User: The target is ADP-ribose pyrophosphatase from Streptomyces.

Target sequence: MIAGAVIVHAGRVLLIRRSAPAASLLWTFPSGKVEPGETAGEAAAREALEEAGVVVEPVSLLGERVHPATGWPVVYAACRLLSGTAHAASPREVEEVRWVRLGEIPGLVPGGLFAPVQAYLEEQLAE

Starting antibody Fv, numbered sequentially along each chain: VH: QITLKESGPTLVKPTQTLTLTCTFSGFSLDTFLSVDSWIRQPPGKALEWLALILWDDEKRNNPSLKSRLTVTKDTSKNQVVLTMTNMDPVDTATYYCARIEGWGGLQYWGQGTLVTVSS VL: DIQMTQSPSSLSTSVGDRVTITCRASQGISNMLAWYQQKPGKAPKLLIYEASKLQSGVASRFSGSGSGTDFTFTISSLQPEDVATYFCQQNYNGLITFGQGTKLEIK

Modelled complex:
Amino acid sequence: MIAGAVIVHAGRVLLIRRSAPAASLLWTFPSGKVEPGETAGEAAAREALEEAGVVVEPVSLLGERVHPATGWPVVYAACRLLSGTAHAASPREVEEVRWVRLGEIPGLVPGGLFAPVQAYLEEQLAE
Amino acid sequence: QITLKESGPTLVKPTQTLTLTCTFSGFSLDTFLSVDSWIRQPPGKALEWLALILWDDEKRNNPSLKSRLTVTKDTSKNQVVLTMTNMDPVDTATYYCARIEGWGGLQYWGQGTLVTVSS
Amino acid sequence: DIQMTQSPSSLSTSVGDRVTITCRASQGISNMLAWYQQKPGKAPKLLIYEASKLQSGVASRFSGSGSGTDFTFTISSLQPEDVATYFCQQNYNGLITFGQGTKLEIK
């Protein structure tokens, strides 16, 4: 299982640019494998800290999709920013971290977002 | 430019072990959520998935061929290797390596290599 | 093991015609379906992923629809270069299965 952290702050959402990107995963949410004994929300919070240097609190699950190539469930958690300044906290895996507006996402994620996440961001990031 | 190229023997005798290598150019094997897969196609027939290896080294084999297949990767050489034991004339096919990146399907394919199994 | 059944197995039609190919899964696979085009002597080419999403660089005359067990691939107006064999492919549960293929020809 993969957990992704959807972190909204000041009208923007946090994306990371990966150091060794897949063509369709150049920009992603902070995300990674759920470890044994961990909930999806806990994993999303851990990955946000490890990859982007921010401390977050998971507040709700936005949905689950199955990764079309691996068959792994990918769960997205809405997360509240508690502290920290976003930066590339894992430079081996992350080249850049960016707070982006909703309108910038199609240029960064050309395949689009998972529909429940897109709907959540449209609601939270109204422009 | 991203390319995949299959290499290995084109003729194998029955009972021998086939080893095929897929060499990648233009990117790293360790790309997050990437999948590298082996697929074969007997002449004039459907595609058959053989095995895959994930970016985190998890492996899956086609259950009907599971005991015959081993897939590994060598990130220092940017290569994925398929080993298939106990080859038989029915295994004569074009063998492809192919890659899934991100949320897409099998986006990148090698040209394929025809492997003939005969006496 | 999830079986994929394509219909028809072959199809002959005219340039400009609408082409429809169907694919049926033996169990529900959500939207975890892709469509490929394969020309003789060539590797397959990805056209559609996640049942309905068009791969980058693929002509807009190609489309896909469906979810669950029943999926449809459409060419809105057949072009001469579309002569090929078309395959569906599922990857639900992390195993990959291909349909048997549909050979498309021009009359």

All structures and effects on binding here come from computation, not experiment. What does heavy F32Y do?

Advisor: Predicted affinity is lower. Heavy Phe32 rests against target Arg18 in the starting design. Tyrosine adds only a hydroxyl, but the mutant cannot be placed reliably, so the cause is unclear.

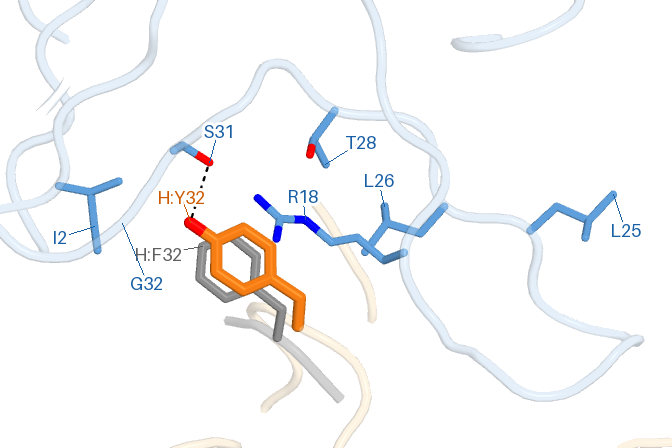
Heavy F32Y near target Ile2, Arg18 and Ser31, with the old side chain gray, the new one orange and target residues blue. Throughout, dashed lines are the polar contacts of just the one model drawn; the text follows the consensus of the predictions, so the two can differ.

User: What about heavy F32E + E58F + W103H with light N91L?

Advisor: The modelled interaction gets weaker. In the parent, heavy Phe32 touches target Arg18, heavy Glu58 hydrogen-bonds to target Trp72, and heavy Trp103 and light Asn91 meet target Pro68. The new contacts are uncertain, and no single mutation can be blamed.

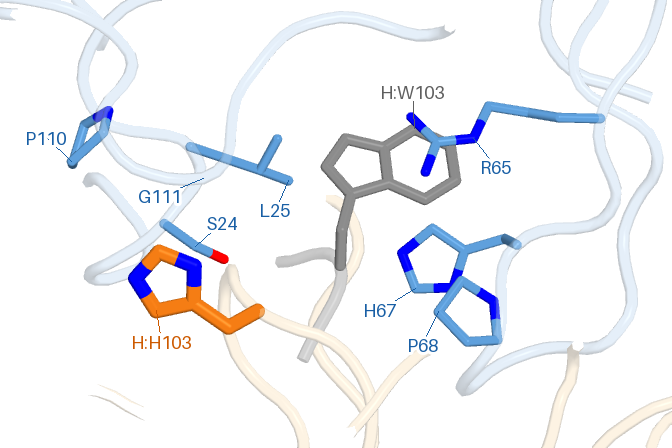
Heavy W103H overlaid on the parent's pose, near target Arg65, His67 and Pro68.

User: And heavy G102T + W103D with light M32I + Y49Q?

Advisor: This design is inferior by the score. Originally, the heavy Gly102 backbone hydrogen-bonds to target His67, light Met32 touches target Val66, and light Tyr49 grazes target Gly111. No dependable structure emerges, though aspartate may poorly replace the broad ring of heavy Trp103.

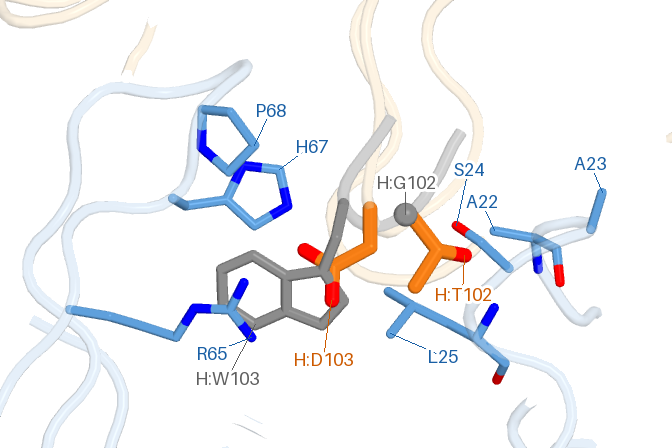
Heavy W103D + G102T superimposed on the parent's pose, beside target Arg65, His67 and Pro68.

User: How does heavy F32Y + L54E + W55L + W103I fare?

Advisor: It is predicted to be deleterious. The parent's heavy Leu54 and Trp55 both lie against target Trp72. Adding charge and removing aromatic surface could spoil that packing, but the mutant's geometry is unresolved.

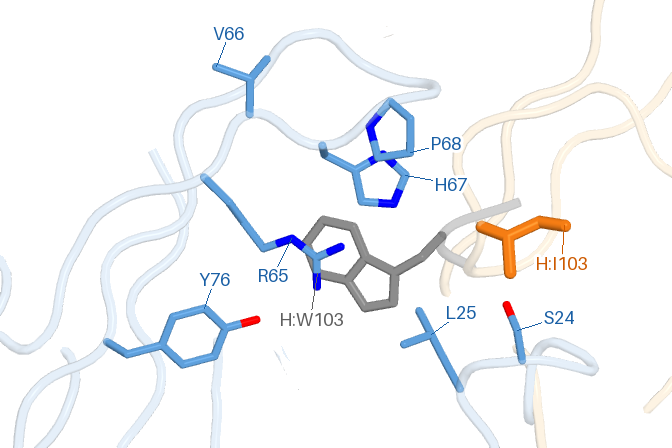
Heavy W103I laid onto the parent's pose, with target Arg65, Val66, His67 and Pro68.

User: What happens with heavy I100F?

Advisor: Predicted affinity is lower. Heavy Ile100, in CDR-H3, contacts target Ala69. Where the larger ring would sit in this design is uncertain, so contacts do not explain the loss.

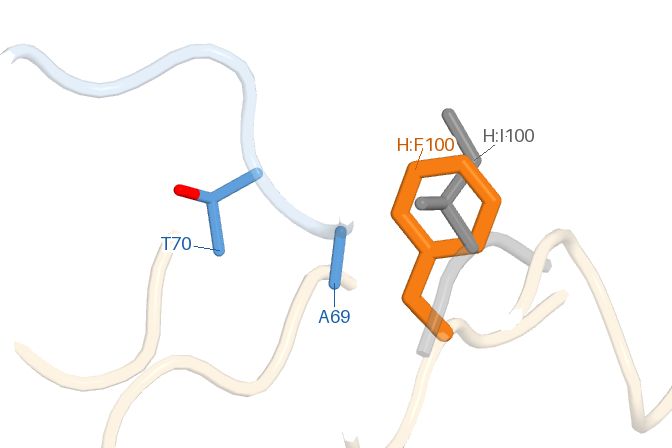
Heavy I100F beside target Ala69 and Thr70.

User: And heavy F32Y + L33G + W103Y with light N91Q?

Advisor: The combination is inferior by the score. In the parent, heavy Leu33 meets target Ile2 and His67, and light Asn91 hydrogen-bonds to the target Pro68 backbone. Glycine would forfeit the leucine's packing, although no trustworthy model separates the effects.

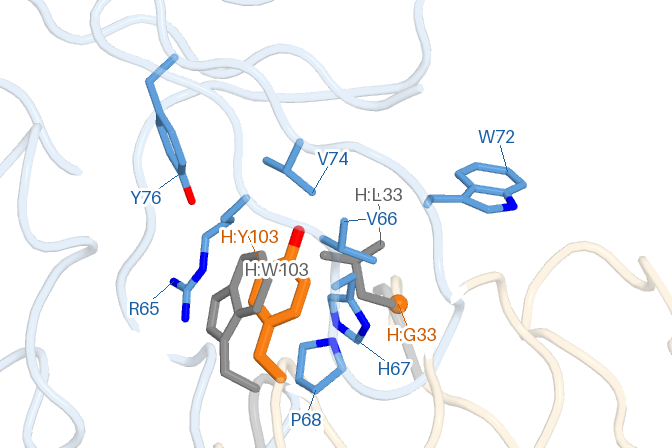
Heavy W103Y + L33G overlaid on the parent's pose, near target His67, Pro68 and Trp72.

User: What of heavy I100F with light N91Q + N93G + I96Q?

Advisor: Predicted affinity is far higher, and this design becomes the parent. Where isoleucine reached only target Ala69, heavy Phe100 spans target His67, Pro68 and Ala69. Light Gln91 stays against target Pro68 without the old hydrogen bond. Light Gly93 gives up a faint contact with target Gly71, and light position 96 has no stable target contact before or after.

Elsewhere, heavy Phe32 gains target Ile2 and heavy Trp55 gains target Lys33. Heavy Leu54 and Glu58 stop packing against target Trp72, and light Glu50 loses its salt bridge to target Arg65. Since heavy I100F alone was unfavorable, the light mutations may help accommodate the ring.

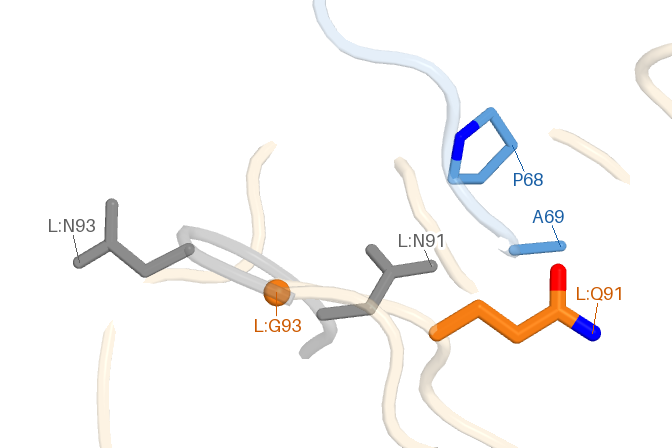
Light N91Q + N93G with target Pro68 and Ala69.

User: What does heavy G102R do to this parent?

Advisor: The modelled interaction gets much weaker. Heavy Gly102 brings its backbone close enough to hydrogen-bond with target His67. Arginine may be too bulky there, though its placement is unreliable.

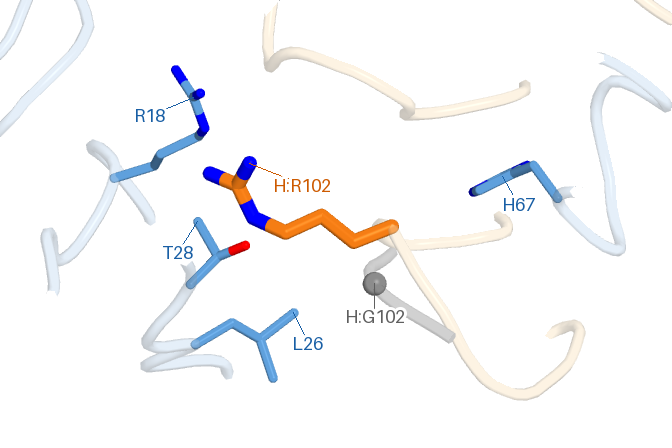
Heavy G102R among target Arg18, Leu26 and His67.

User: And heavy F100Y?

Advisor: It is predicted to be strongly deleterious. The phenylalanine lies along target His67 to Ala69, where an added hydroxyl might lack room or a polar partner. No convincing structure confirms this.

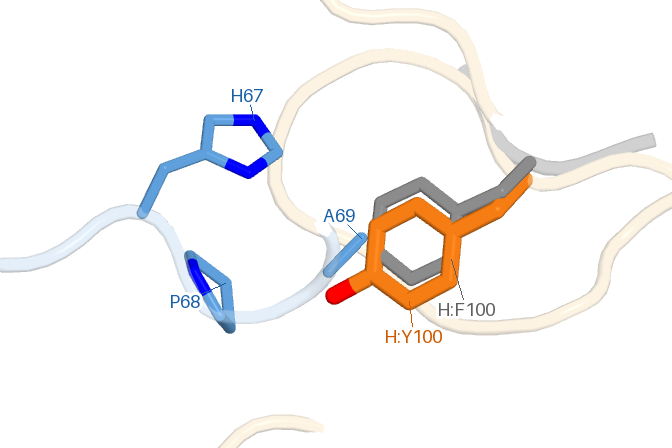
Heavy F100Y near target His67, Pro68 and Ala69.

User: How about heavy L33G + W55G + W103Y with light M32L?

Advisor: Predicted affinity is much lower. The parent's heavy Leu33 and Trp55 share target Ile2, while heavy Trp103 and light Met32 share target Val66 and Pro68. The glycines remove considerable nonpolar surface, a plausible cost, but the resulting arrangement is unknown.

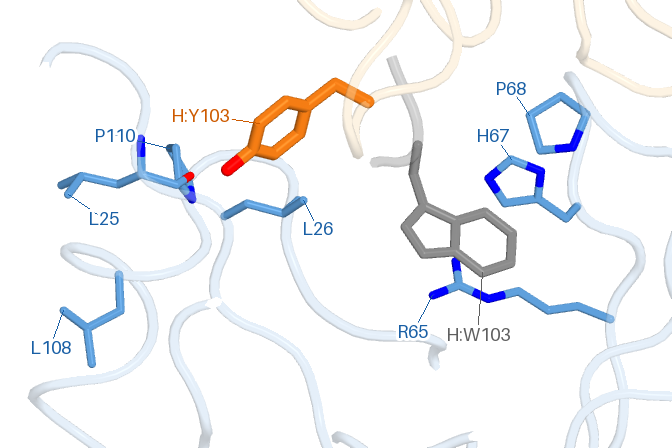
Heavy W103Y placed on the parent's pose, with target Arg65, His67 and Pro68.

User: What follows from heavy F32M + L33A + G102S + Y108H?

Advisor: The design is far inferior by the score. Heavy Phe32 had nestled among target Ile2, Arg18, Ser31 and Gly32, heavy Leu33 and Gly102 had engaged target His67, and heavy Tyr108 had hydrogen-bonded to target Ser24. Without a reliable new pose, any of these could matter.

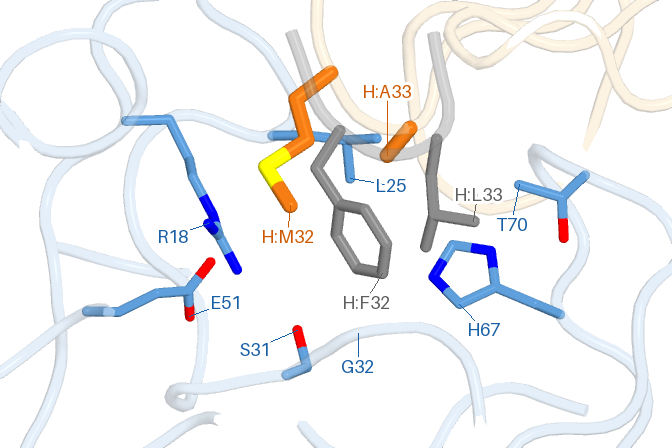
Heavy F32M + L33A near target Arg18, Ser31, Gly32 and His67.

User: What about reverting with heavy F100I?

Advisor: The modelled interaction becomes far weaker. The isoleucine's contacts are unresolved, but this reversion isolates the ring that covers target His67 to Ala69. The earlier gain appears to need heavy Phe100 together with at least one of the light mutations.

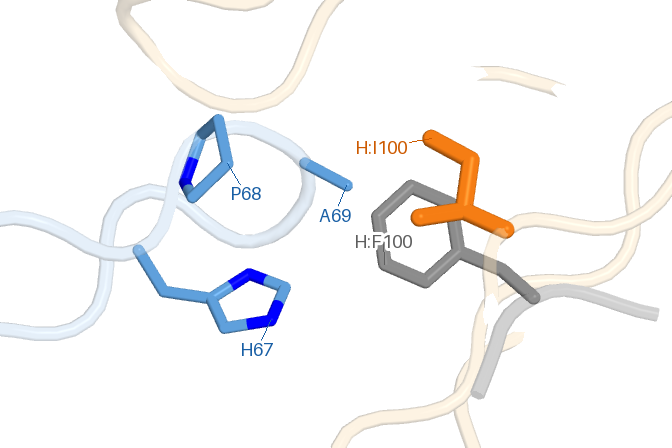
Heavy F100I beside target His67, Pro68 and Ala69.

User: And heavy W103E?

Advisor: Predicted affinity is far lower. The tryptophan covers target Arg65 through Pro68, plus Val74. Glutamate could in principle pair with the arginine, but no credible pose shows that. Broad packing probably matters more here than complementary charge.

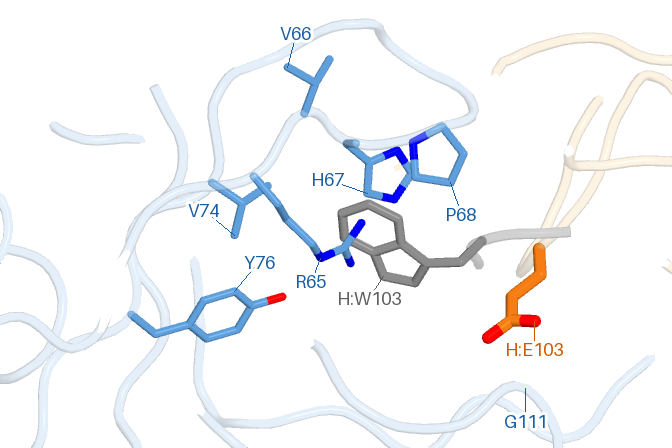
Heavy W103E with target Arg65, Val66, His67, Pro68 and Val74.

User: What does heavy S28Y do?

Advisor: It is predicted to be beneficial and is carried into the new parent. Heavy Ser28, in CDR-H1, had no lasting target contact, whereas tyrosine reaches target Ser19. The larger side chain seems to extend the interface.

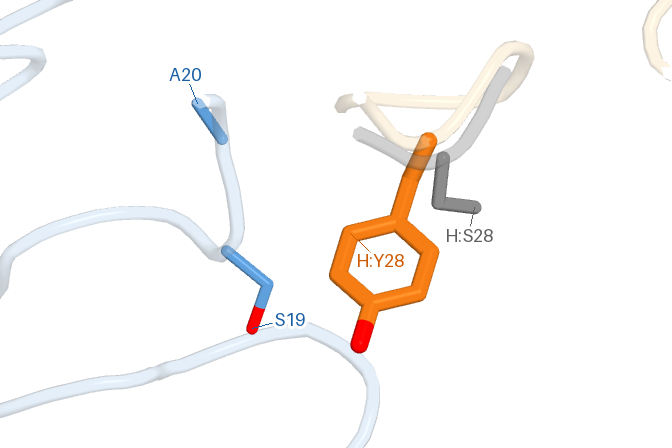
Heavy S28Y next to target Ser19 and Ala20.

User: How does heavy G102P compare?

Advisor: It is far inferior by the score. The glycine's backbone hydrogen bond to target His67 gives way to proline packing against target Leu26. New contacts elsewhere, including a heavy Leu33 backbone bond to target His67, do not compensate. Proline lacks an amide hydrogen and restricts the loop, and either could be responsible.

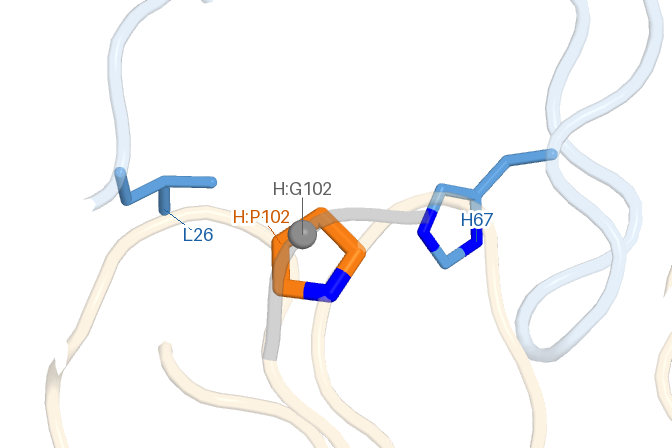
Heavy G102P with target Leu26 and His67.

User: And heavy Y28S + R60Q + G104F with light Q96W?

Advisor: The modelled interaction is much weaker. Heavy Ser28 loses target Ser19, heavy Gln60 keeps the hydrogen bond to the target Thr70 backbone, and heavy Phe104 finds no steady partner. Light Trp96 bonds to the target Pro68 backbone and touches target Ala69, and heavy Glu58 gains a salt bridge to target Lys33. However, heavy Leu33, heavy Trp55 and light Lys53 lose packing against target His67, Thr70 and Gly111, respectively. Added bulk may disturb the surrounding fit.

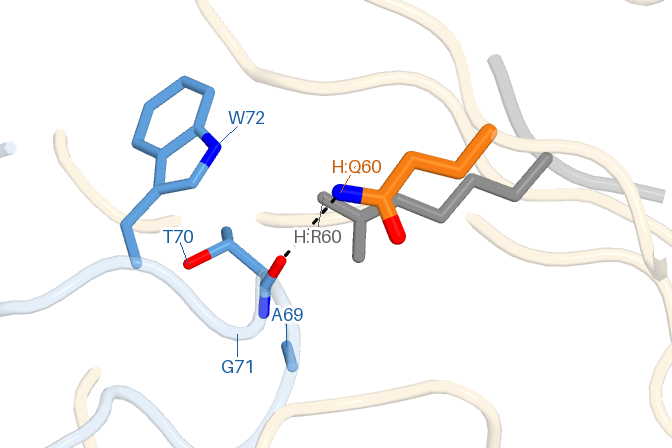
Heavy R60Q near target Thr70, Gly71 and Trp72.

User: Which design is best overall, and what does this target want?

Advisor: The best carries heavy S28Y + I100F with light N91Q + N93G + I96Q. Its predicted affinity is far higher than the starting design's, and its interface is modelled with moderate confidence.

Its sequence: VH: QITLKESGPTLVKPTQTLTLTCTFSGFYLDTFLSVDSWIRQPPGKALEWLALILWDDEKRNNPSLKSRLTVTKDTSKNQVVLTMTNMDPVDTATYYCARFEGWGGLQYWGQGTLVTVSS VL: DIQMTQSPSSLSTSVGDRVTITCRASQGISNMLAWYQQKPGKAPKLLIYEASKLQSGVASRFSGSGSGTDFTFTISSLQPEDVATYFCQQQYGGLQTFGQGTKLEIK

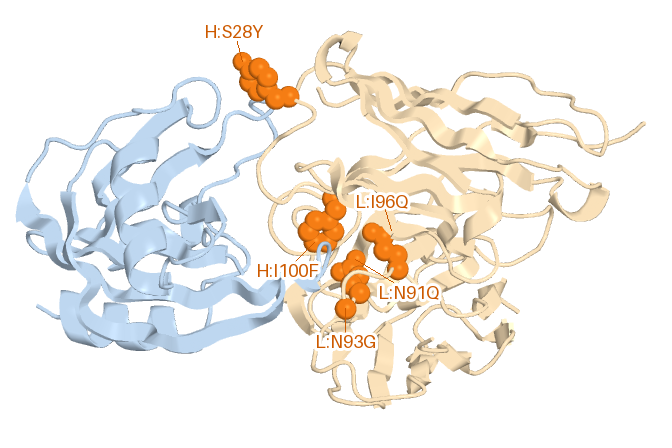
The whole final complex, with the target pale blue, the binder pale orange and side chains that differ from the start as orange spheres.

The predictions favor aromatic coverage of target Arg65 to Ala69, with tryptophan at heavy 103 and phenylalanine at heavy 100, the latter accompanied by the light Gln91, Gly93 and Gln96 set. They also favor glycine at heavy 102 for its backbone bond to target His67, phenylalanine at heavy 32 against target Arg18, and tyrosine at heavy 28 against target Ser19. Heavy Leu33 and Trp55 add nonpolar packing around target Ile2, though neither was mutated alone.

They disfavor an added hydroxyl at heavy 32 or 100, arginine or proline at heavy 102, and glutamate at heavy 103. They also reward judging mutations in context, since heavy Phe100 is unfavorable beside the original light chain and valuable beside the altered one.